The target is a MoaD/ThiS family protein from Brevundimonas: MPKVVMLAELAAIAGWREQNYDVDTLVDLRAQLAKDNPALGERLSASRVRVIVNDVLVHGDQGLNLEDEVAFITPVSGG

The starting binder is a nanobody, numbered sequentially along its chain: DVQLQASGGGSVQAGGSLRLSCVASQNIVETWTMGWYRQVPGSQRERVALIDSRRPRYAGSVEGRFTISRDNAKNSIYLQMNNLKPEDSAVYYCRASYDVDYWGQGTQVTVSS

Modelled complex:
């Protein structure tokens, strides 16, 4: 399963720092996160939040592999 | 809005082949994540194949038998299905996604033993 990592304030809202999700794409991941935690889903849709897959910034959707690491970050926080 | 039109389904004998096509109403197949999913009545849709900027991905049950491809000039994706099995029988849907997803109407594939 892809591993999902939440940094800084996003981890506080999520209630976890790392968790695995059985999803096929980033769009599916966002939908599942919002279903599990609506407040997190709303926060992750903010335009400042970025998605990094295996250390590469991703725009739009992307298919996810079993070994992928998906990180949600806010660029201003520096990590 | 994006509209997706899937075609190419039909009935074949086990071991046979089919090629599904999906045409997008906009020039998106090069840059969006495109895919094929299938659904048997009473079950959730399951991923069959995806194609994006990295490389194609397949469900384990179809790997080596199915090939997803795209033709950017025709705004289309395809699913070449070889060595078909009865368990491949389903309605096949194409999907396109960037920020949200869009789904085609589906095309029925029926494989008889």
């Amino acid at each position: 399963m892809p591993k999902v990592v939440m940094l800084a304030e996003l981890a506080a809202i999520a209630g976890w720092r790392e968790q695995n999700y059985d999803v096929d794409t980033l769009v599916d991941l966002r939908a599942q996160l919002a279903k599990d935690n609506p407040a997190l889903g709303e926060r992750l849709s903010a335009s400042r939040v970025r998605v990094i897959v295996n250390d590469v910034l991703v725009h739009g959707d992307q298919g996810l592999n079993l070994e992928d690491e998906v990180a949600f970050i806010t660029p201003v926080s520096g990590g | 809005d994006v509209q997706l039109q899937a075609s190419g389904g039909g009935s074949v004998q086990a071991g046979g082949s089919l090629r599904l096509s999906c045409v997008a109403s906009q020039n998106i197949v090069e840059t969006w994540t495109m895919g094929w999913y299938r659904q048997v009545p009473g079950s959730q849709r399951e991923r069959v194949a995806l194609i994006d900027s990295r490389r194609p991905r397949y469900a384990g049950s179809v790997e080596g038998r199915f090939t997803i491809s795209r033709d950017n000039a025709k705004n289309s994706i395809y699913l070449q299905m070889n060595n078909l099995k009865p368990e491949d029988s389903a309605v096949y849907y194409c999907r396109a996604s960037y920020d949200v997803d869009y789904w085609g109407q589906g095309t029925q594939v029926t494989v008889s033993s």

All structures and binding effects here are computed, not measured.

The first step mutates the binder's Asp52 to Tyr and Arg54 to Lys in CDR2, and Val100 to Ala in CDR3. The variant is predicted to bind worse, so the starting design remains the parent, the best design so far. In the parent, Asp52 and Arg54 hydrogen bond to the backbone of target Gly63, and Arg54 also bonds to target Gln62 and forms a salt bridge with target Asp68. Lysine keeps the charge but may not reach all those partners. The variant cannot be placed reliably, so its own contacts are unknown.

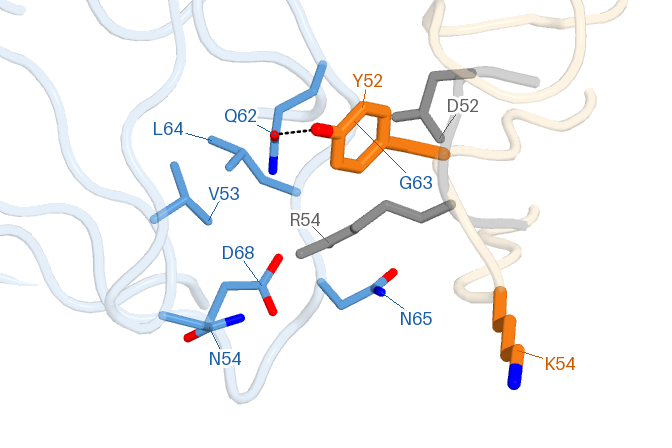
Arg54 to Lys and Asp52 to Tyr, with old side chains in gray, new ones in orange, and target residues including Gln62, Gly63 and Asp68 in blue. Throughout, dashed lines are the polar contacts of just the one model drawn; a bond that most other predictions lack is treated as absent in the text.

Next come Arg55 to Met in CDR2 and Asp99 to Ser in CDR3. Predicted binding is about the same, and the parent stays. Position 55 loses a glancing contact with target Asn65, while position 99 still grazes target Val27. Both appear peripheral.

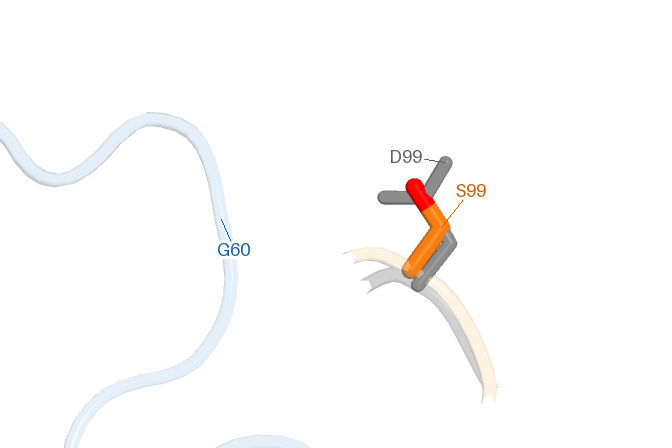
Asp99 to Ser beside target Gly60.

With Thr33 to Arg in CDR1 and Arg55 to Ser, the nanobody is expected to be a weaker binder. Thr33 rests against target Asp61 and hydrogen bonds to its backbone. Arginine might seem suited to an acidic neighbor, but its long, charged side chain may fit poorly here. No dependable pose emerges to confirm this.

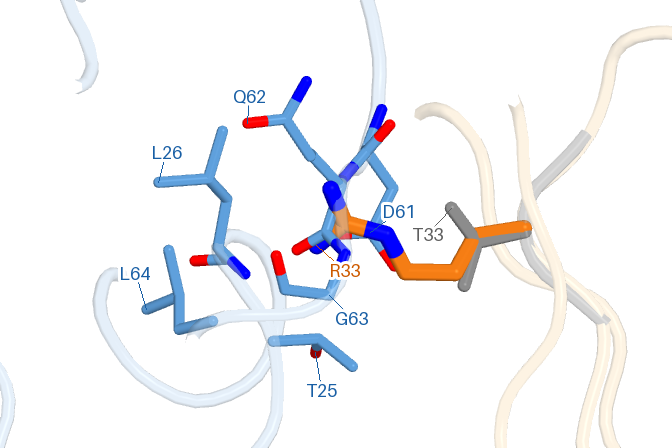
Thr33 to Arg, overlaid on the parent's pose, near target Thr25, Asp61 and Gln62.

Three CDR2 mutations, Leu50 to Ala, Asp52 to His and Arg57 to Val, give a design that is inferior by the score. In the parent, Leu50 lies against target Thr25, Asp52 bonds to target Gly63, and Arg57 bonds to target Asn65. The new arrangement is uncertain, but alanine offers less packing surface and valine's side chain cannot hydrogen bond.

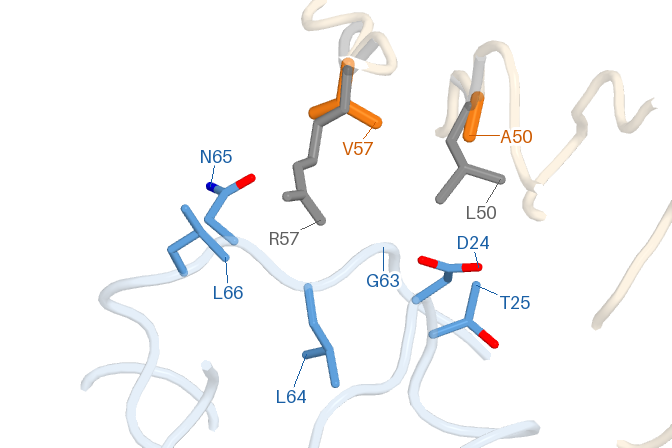
Arg57 to Val and Leu50 to Ala, overlaid on the parent's pose, near target Thr25 and Asn65.

Pairing Arg57 to Met with Tyr98 to His in CDR3 makes binding less likely, by the model. Methionine lacks the donor groups that Arg57 offers target Asn65, and histidine has a smaller ring to lay against target Gly60. Without a trustworthy pose, either could be responsible.

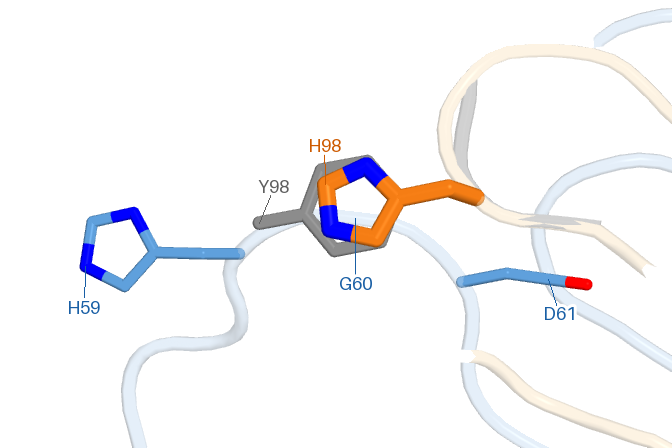
Tyr98 to His beside target His59, Gly60 and Asp61.

The next step combines Arg54 to Leu, Arg57 to His and, in CDR3, Arg95 to Asn. It is predicted to bind worse. The parent's Arg54 and Arg95 form salt bridges with target Asp68 and Asp28, respectively. Removing positive charge opposite this acidic surface is a plausible cost, although the variant's position is unresolved.

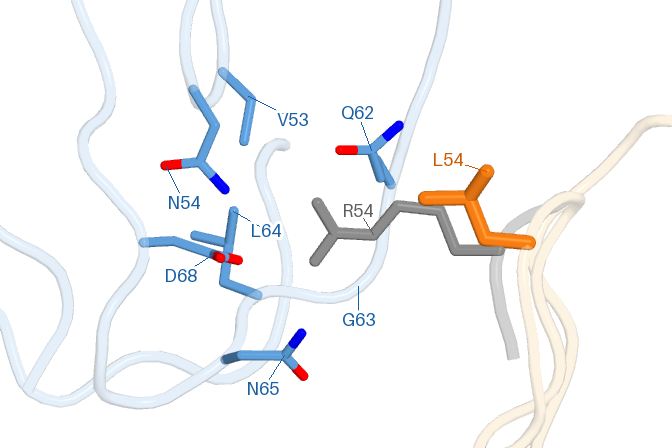
Arg54 to Leu, overlaid on the parent's pose, near target Gln62, Gly63 and Asp68.

Mutating Asp52 to Ser and Arg57 to Ser is expected to give a weaker binder. The model settles on no clear complex. Serine is polar, but it may be too short to reproduce the parent's hydrogen bonds to target Gly63 and Asn65.

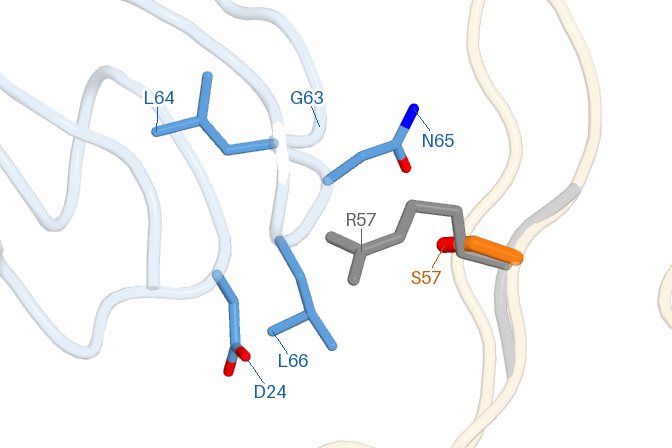
Arg57 to Ser, overlaid on the parent's pose, near target Gly63 and Asn65.

A variant with Asp52 to Gly and Asp99 to Asn is inferior by the score, leaving the starting design as parent. Its contacts cannot be assigned. Since Asp99 only skims the target, suspicion falls on Gly52, which has no side chain to bond with target Gly63 and may loosen CDR2.

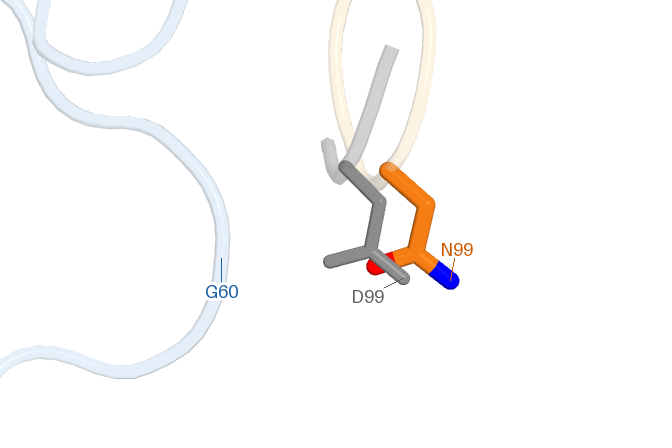
Asp99 to Asn, overlaid on the parent's pose, near target Gly60.

Next come Thr33 to Val, Asp99 to Glu and Asp101 to Ala, the latter two in CDR3. This design is predicted to bind far better and becomes the parent. Val33 gives up threonine's hydrogen bond but touches target Gln62 as well as Asp61. Ala101 removes a negative charge close to target Asp28, probably relieving repulsion, though it makes less contact with target Val27. Glu99 stays marginal. Packing and charge relief may both contribute, and this step cannot separate them.

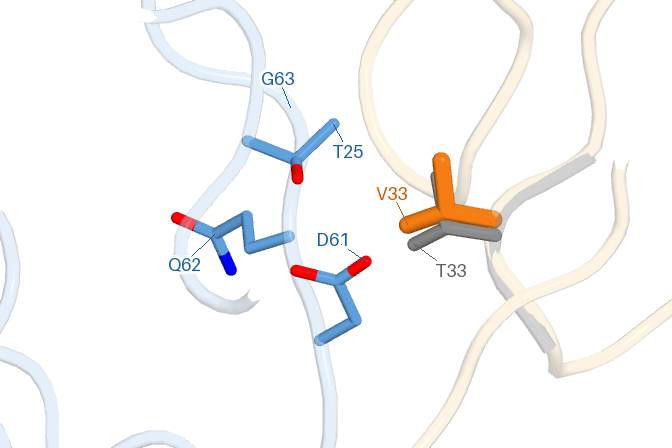
Thr33 to Val among target Thr25, Asp61, Gln62 and Gly63.

With Val33 to Ser, Tyr98 to Phe and Val100 to Leu, the design is much less likely to bind, by the model. Ser33 loses the contact with target Gln62, Phe98 keeps tyrosine's contacts, and Leu100 loses a faint touch on target Val27. Reduced packing at position 33 may matter, but the contacts hardly explain so large a drop, especially as the binder's Arg47 and Arg95 gain polar interactions.

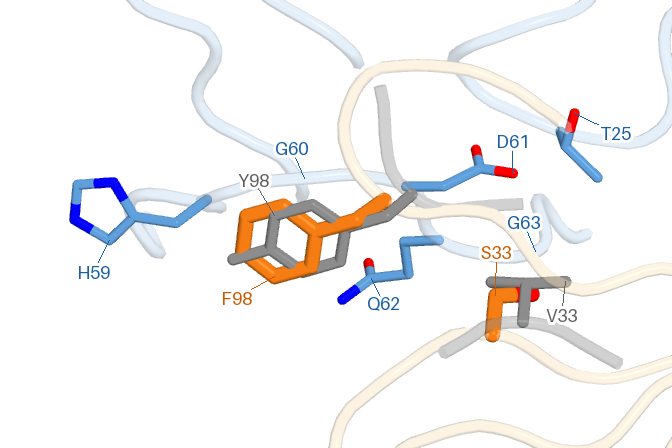
Tyr98 to Phe and Val33 to Ser along target His59 through Gly63.

Asp52 to His together with Arg54 to Tyr is expected to yield a much weaker binder. His52 only brushes the target and Tyr54 makes no lasting contact. Both hydrogen bonds to target Gly63 disappear, as do the salt bridge to target Asp68 and the bond from binder Arg57 to target Asn65. These rings seem poor substitutes in a polar network.

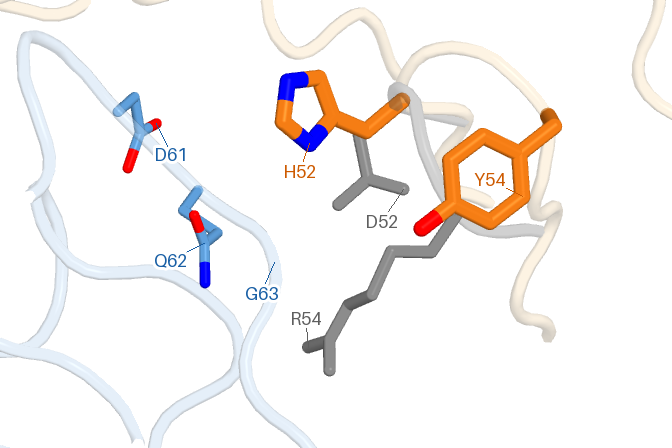
Arg54 to Tyr and Asp52 to His near target Asp61, Gln62 and Gly63, with the parent overlaid on the new pose.

The combination of Leu50 to Phe and Arg57 to Gln is inferior by the score. Phe50 touches target Thr25 in addition to Asp24, while Gln57 bonds to the backbone of target Gly63 instead of to Asn65. The lost bond or positive charge may outweigh the added packing, but the contacts do not settle it.

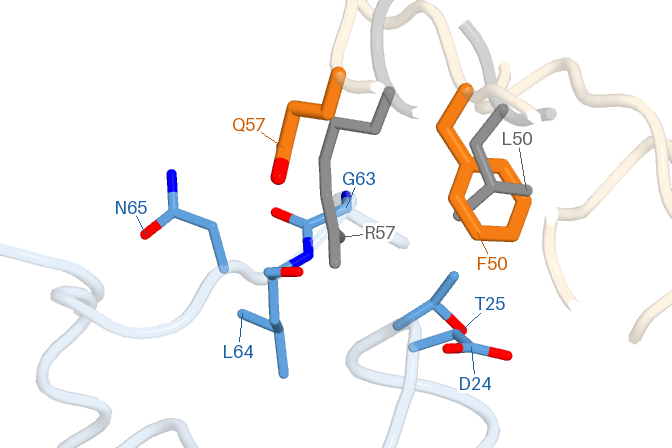
Arg57 to Gln and Leu50 to Phe near target Asp24, Thr25, Gly63 and Asn65.

Mutating Arg55 to Gly and Tyr98 to Trp is expected to give a stronger binder, and both mutations pass into the parent. Position 55 has no stable contact before or after. Like tyrosine, Trp98 lies against target His59 and Gly60 and shares a backbone-to-backbone hydrogen bond with target Asp61. Its larger ring may cover that loop better, or glycine may ease the shape of CDR2, but neither gains a new partner that would explain the result.

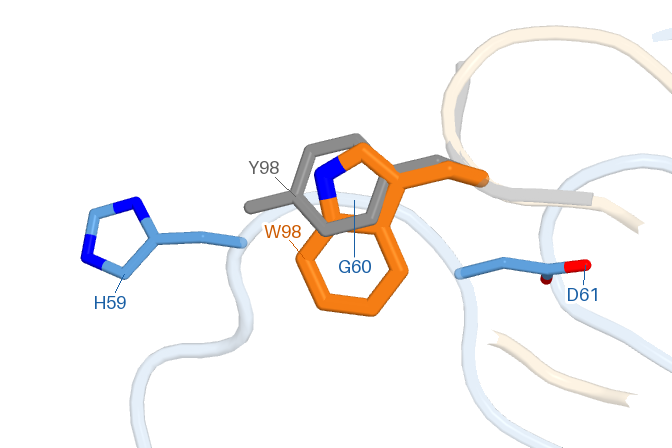
Tyr98 to Trp beside target His59, Gly60 and Asp61.

The next step, Arg57 to His with Ser97 to Asp in CDR3, is predicted to bind far worse. In the parent, Ser97 hydrogen bonds to target Asp61, and Arg57 to target Gly63 and Asn65. The variant has no reliable pose, but Asp97 would bring one carboxylate up to another, a likely source of repulsion.

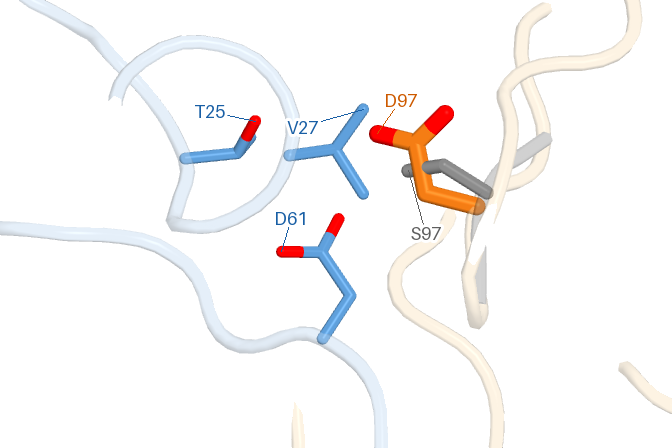
Ser97 to Asp near target Thr25, Val27 and Asp61.

After Ser97 to Glu and Trp98 to Glu, binding is far less likely, by the model. These mutations remove the ring that covers target His59 and Gly60 and add two negative charges near target Asp61. Both effects are probably unfavorable, though the resulting complex is too uncertain to inspect.

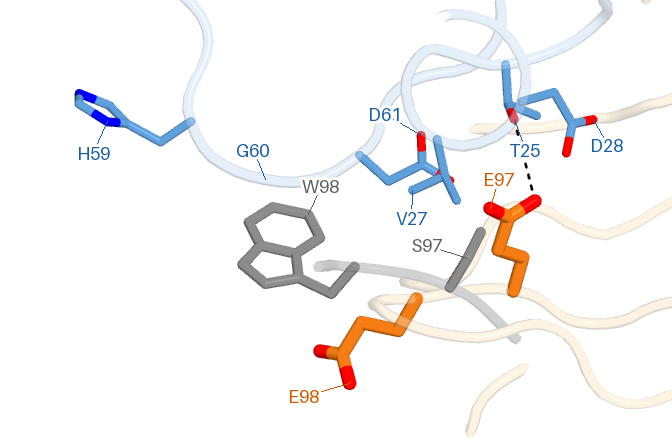
Ser97 to Glu and Trp98 to Glu near target Asp28, His59, Gly60 and Asp61.

A variant with Val33 to Tyr and Leu50 to Tyr is superior by the score and becomes the parent. Tyr33 keeps valine's contacts and adds target Thr25 and Gly63. Tyr50 leaves target Asp24 to rest on Gly63 and hydrogen bond to Asn65. In the binder's framework, Arg47 trades its salt bridge with target Asp24 for hydrogen bonds to target Asn65 and the backbones of Asp24 and Leu64. A broad ring with a polar tip seems to suit these loops, though neither tyrosine can be credited alone.

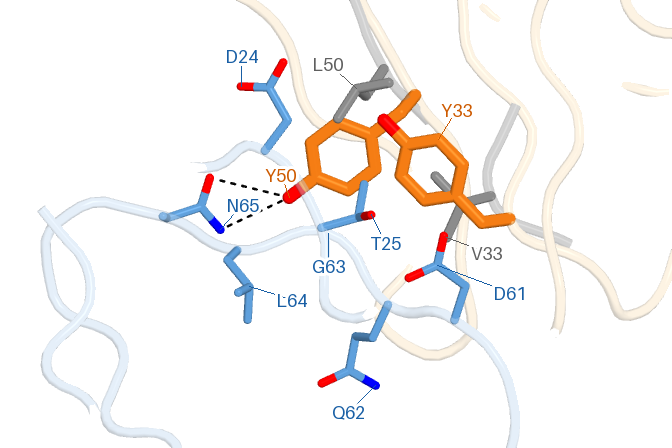
Val33 to Tyr and Leu50 to Tyr near target Thr25, Gln62, Gly63 and Asn65.

With Ser53 to His in CDR2, Arg54 to Leu and Arg95 to Ser, the nanobody is expected to be a much weaker binder. His53 preserves serine's hydrogen bond to target Gln62. Leu54, however, loses the links to target Gly63 and Asp68, and Ser95 loses a hydrogen bond to target Thr25 and salt bridges to Asp28 and Asp61. The missing arginines are the likeliest cause.

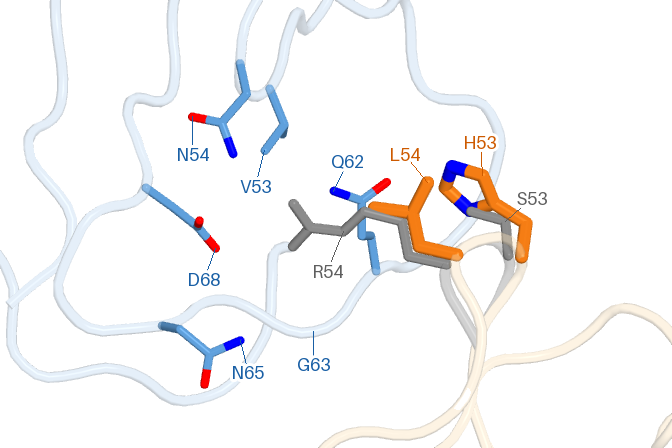
Arg54 to Leu and Ser53 to His near target Gln62, Gly63 and Asp68.

Tyr33 to Trp, Arg57 to Lys and Arg95 to Ser produce a design that is far inferior by the score. It cannot be positioned with confidence. Arg57 only grazes target Asn65 in this parent, so the loss of Arg95's salt bridges or crowding by Trp33 is a more plausible explanation.

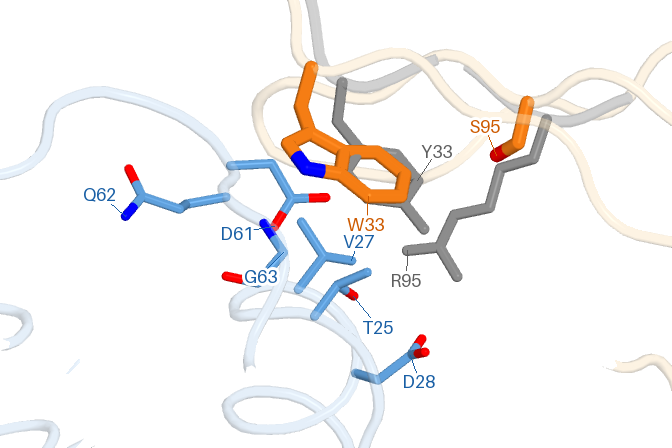
Tyr33 to Trp and Arg95 to Ser near target Thr25, Asp28 and Asp61.

A step carrying Asp52 to Ser and Ser53 to Asn is predicted to bind worse, and the parent stays. Neither new residue holds on to the target, so their predecessors' hydrogen bonds to target Gly63 and Gln62 vanish. Binder Tyr33 also loses target Gln62, and binder Arg47 and Tyr50 lose their bonds to target Asn65. This suggests that positions 52 and 53 help seat their neighbors.

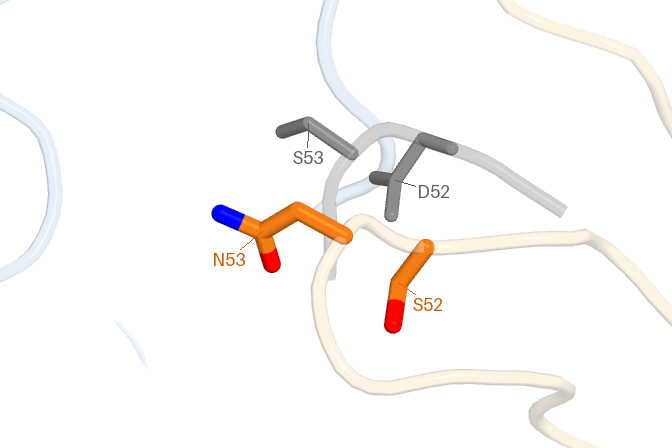
Asp52 to Ser and Ser53 to Asn, with the parent overlaid on the new pose and no target residue close enough to draw.

The best design overall carries Thr33 to Tyr (by way of Val), Leu50 to Tyr, Arg55 to Gly, Tyr98 to Trp, Asp99 to Glu and Asp101 to Ala. It is predicted to bind far better than the start, with a confidently modelled interface.

Its sequence is: DVQLQASGGGSVQAGGSLRLSCVASQNIVETWYMGWYRQVPGSQRERVAYIDSRGPRYAGSVEGRFTISRDNAKNSIYLQMNNLKPEDSAVYYCRASWEVAYWGQGTQVTVSS

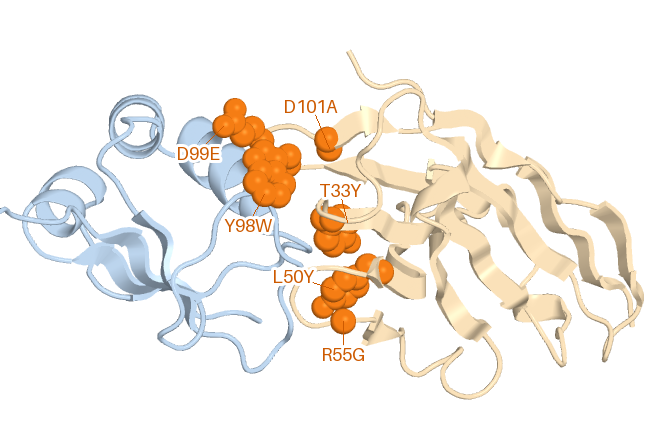
The final complex, with the target in pale blue, the binder in pale orange, and side chains that differ from the start as orange spheres.

The predictions favor a binder that answers this target's acidic residues with positive charge and covers its loop from His59 to Asn65. On the binder, that means arginine at 54 for target Asp68 and at 95 for target Asp28 and Asp61, with Tyr33, Tyr50 and Trp98 supplying aromatic surface. The binder's short polar residues Asp52, Ser53 and Ser97 provide hydrogen bonds to target Gly63, Gln62 and Asp61, respectively, and framework Arg47 adds others. A small, neutral residue appears to suit position 101, while 55 and 99 look tolerant.

The predictions argue against acidic side chains at binder positions 97, 98 and 101, and against replacing Asp52, Arg54 or Arg95. Every variant that replaces Arg57 also fares worse, despite its slight contact in the final complex. Size alone seems a poor guide at position 33, where serine, arginine and tryptophan all appear in lower-ranked variants. Because every step changes several residues, each of these preferences is an inference from combinations.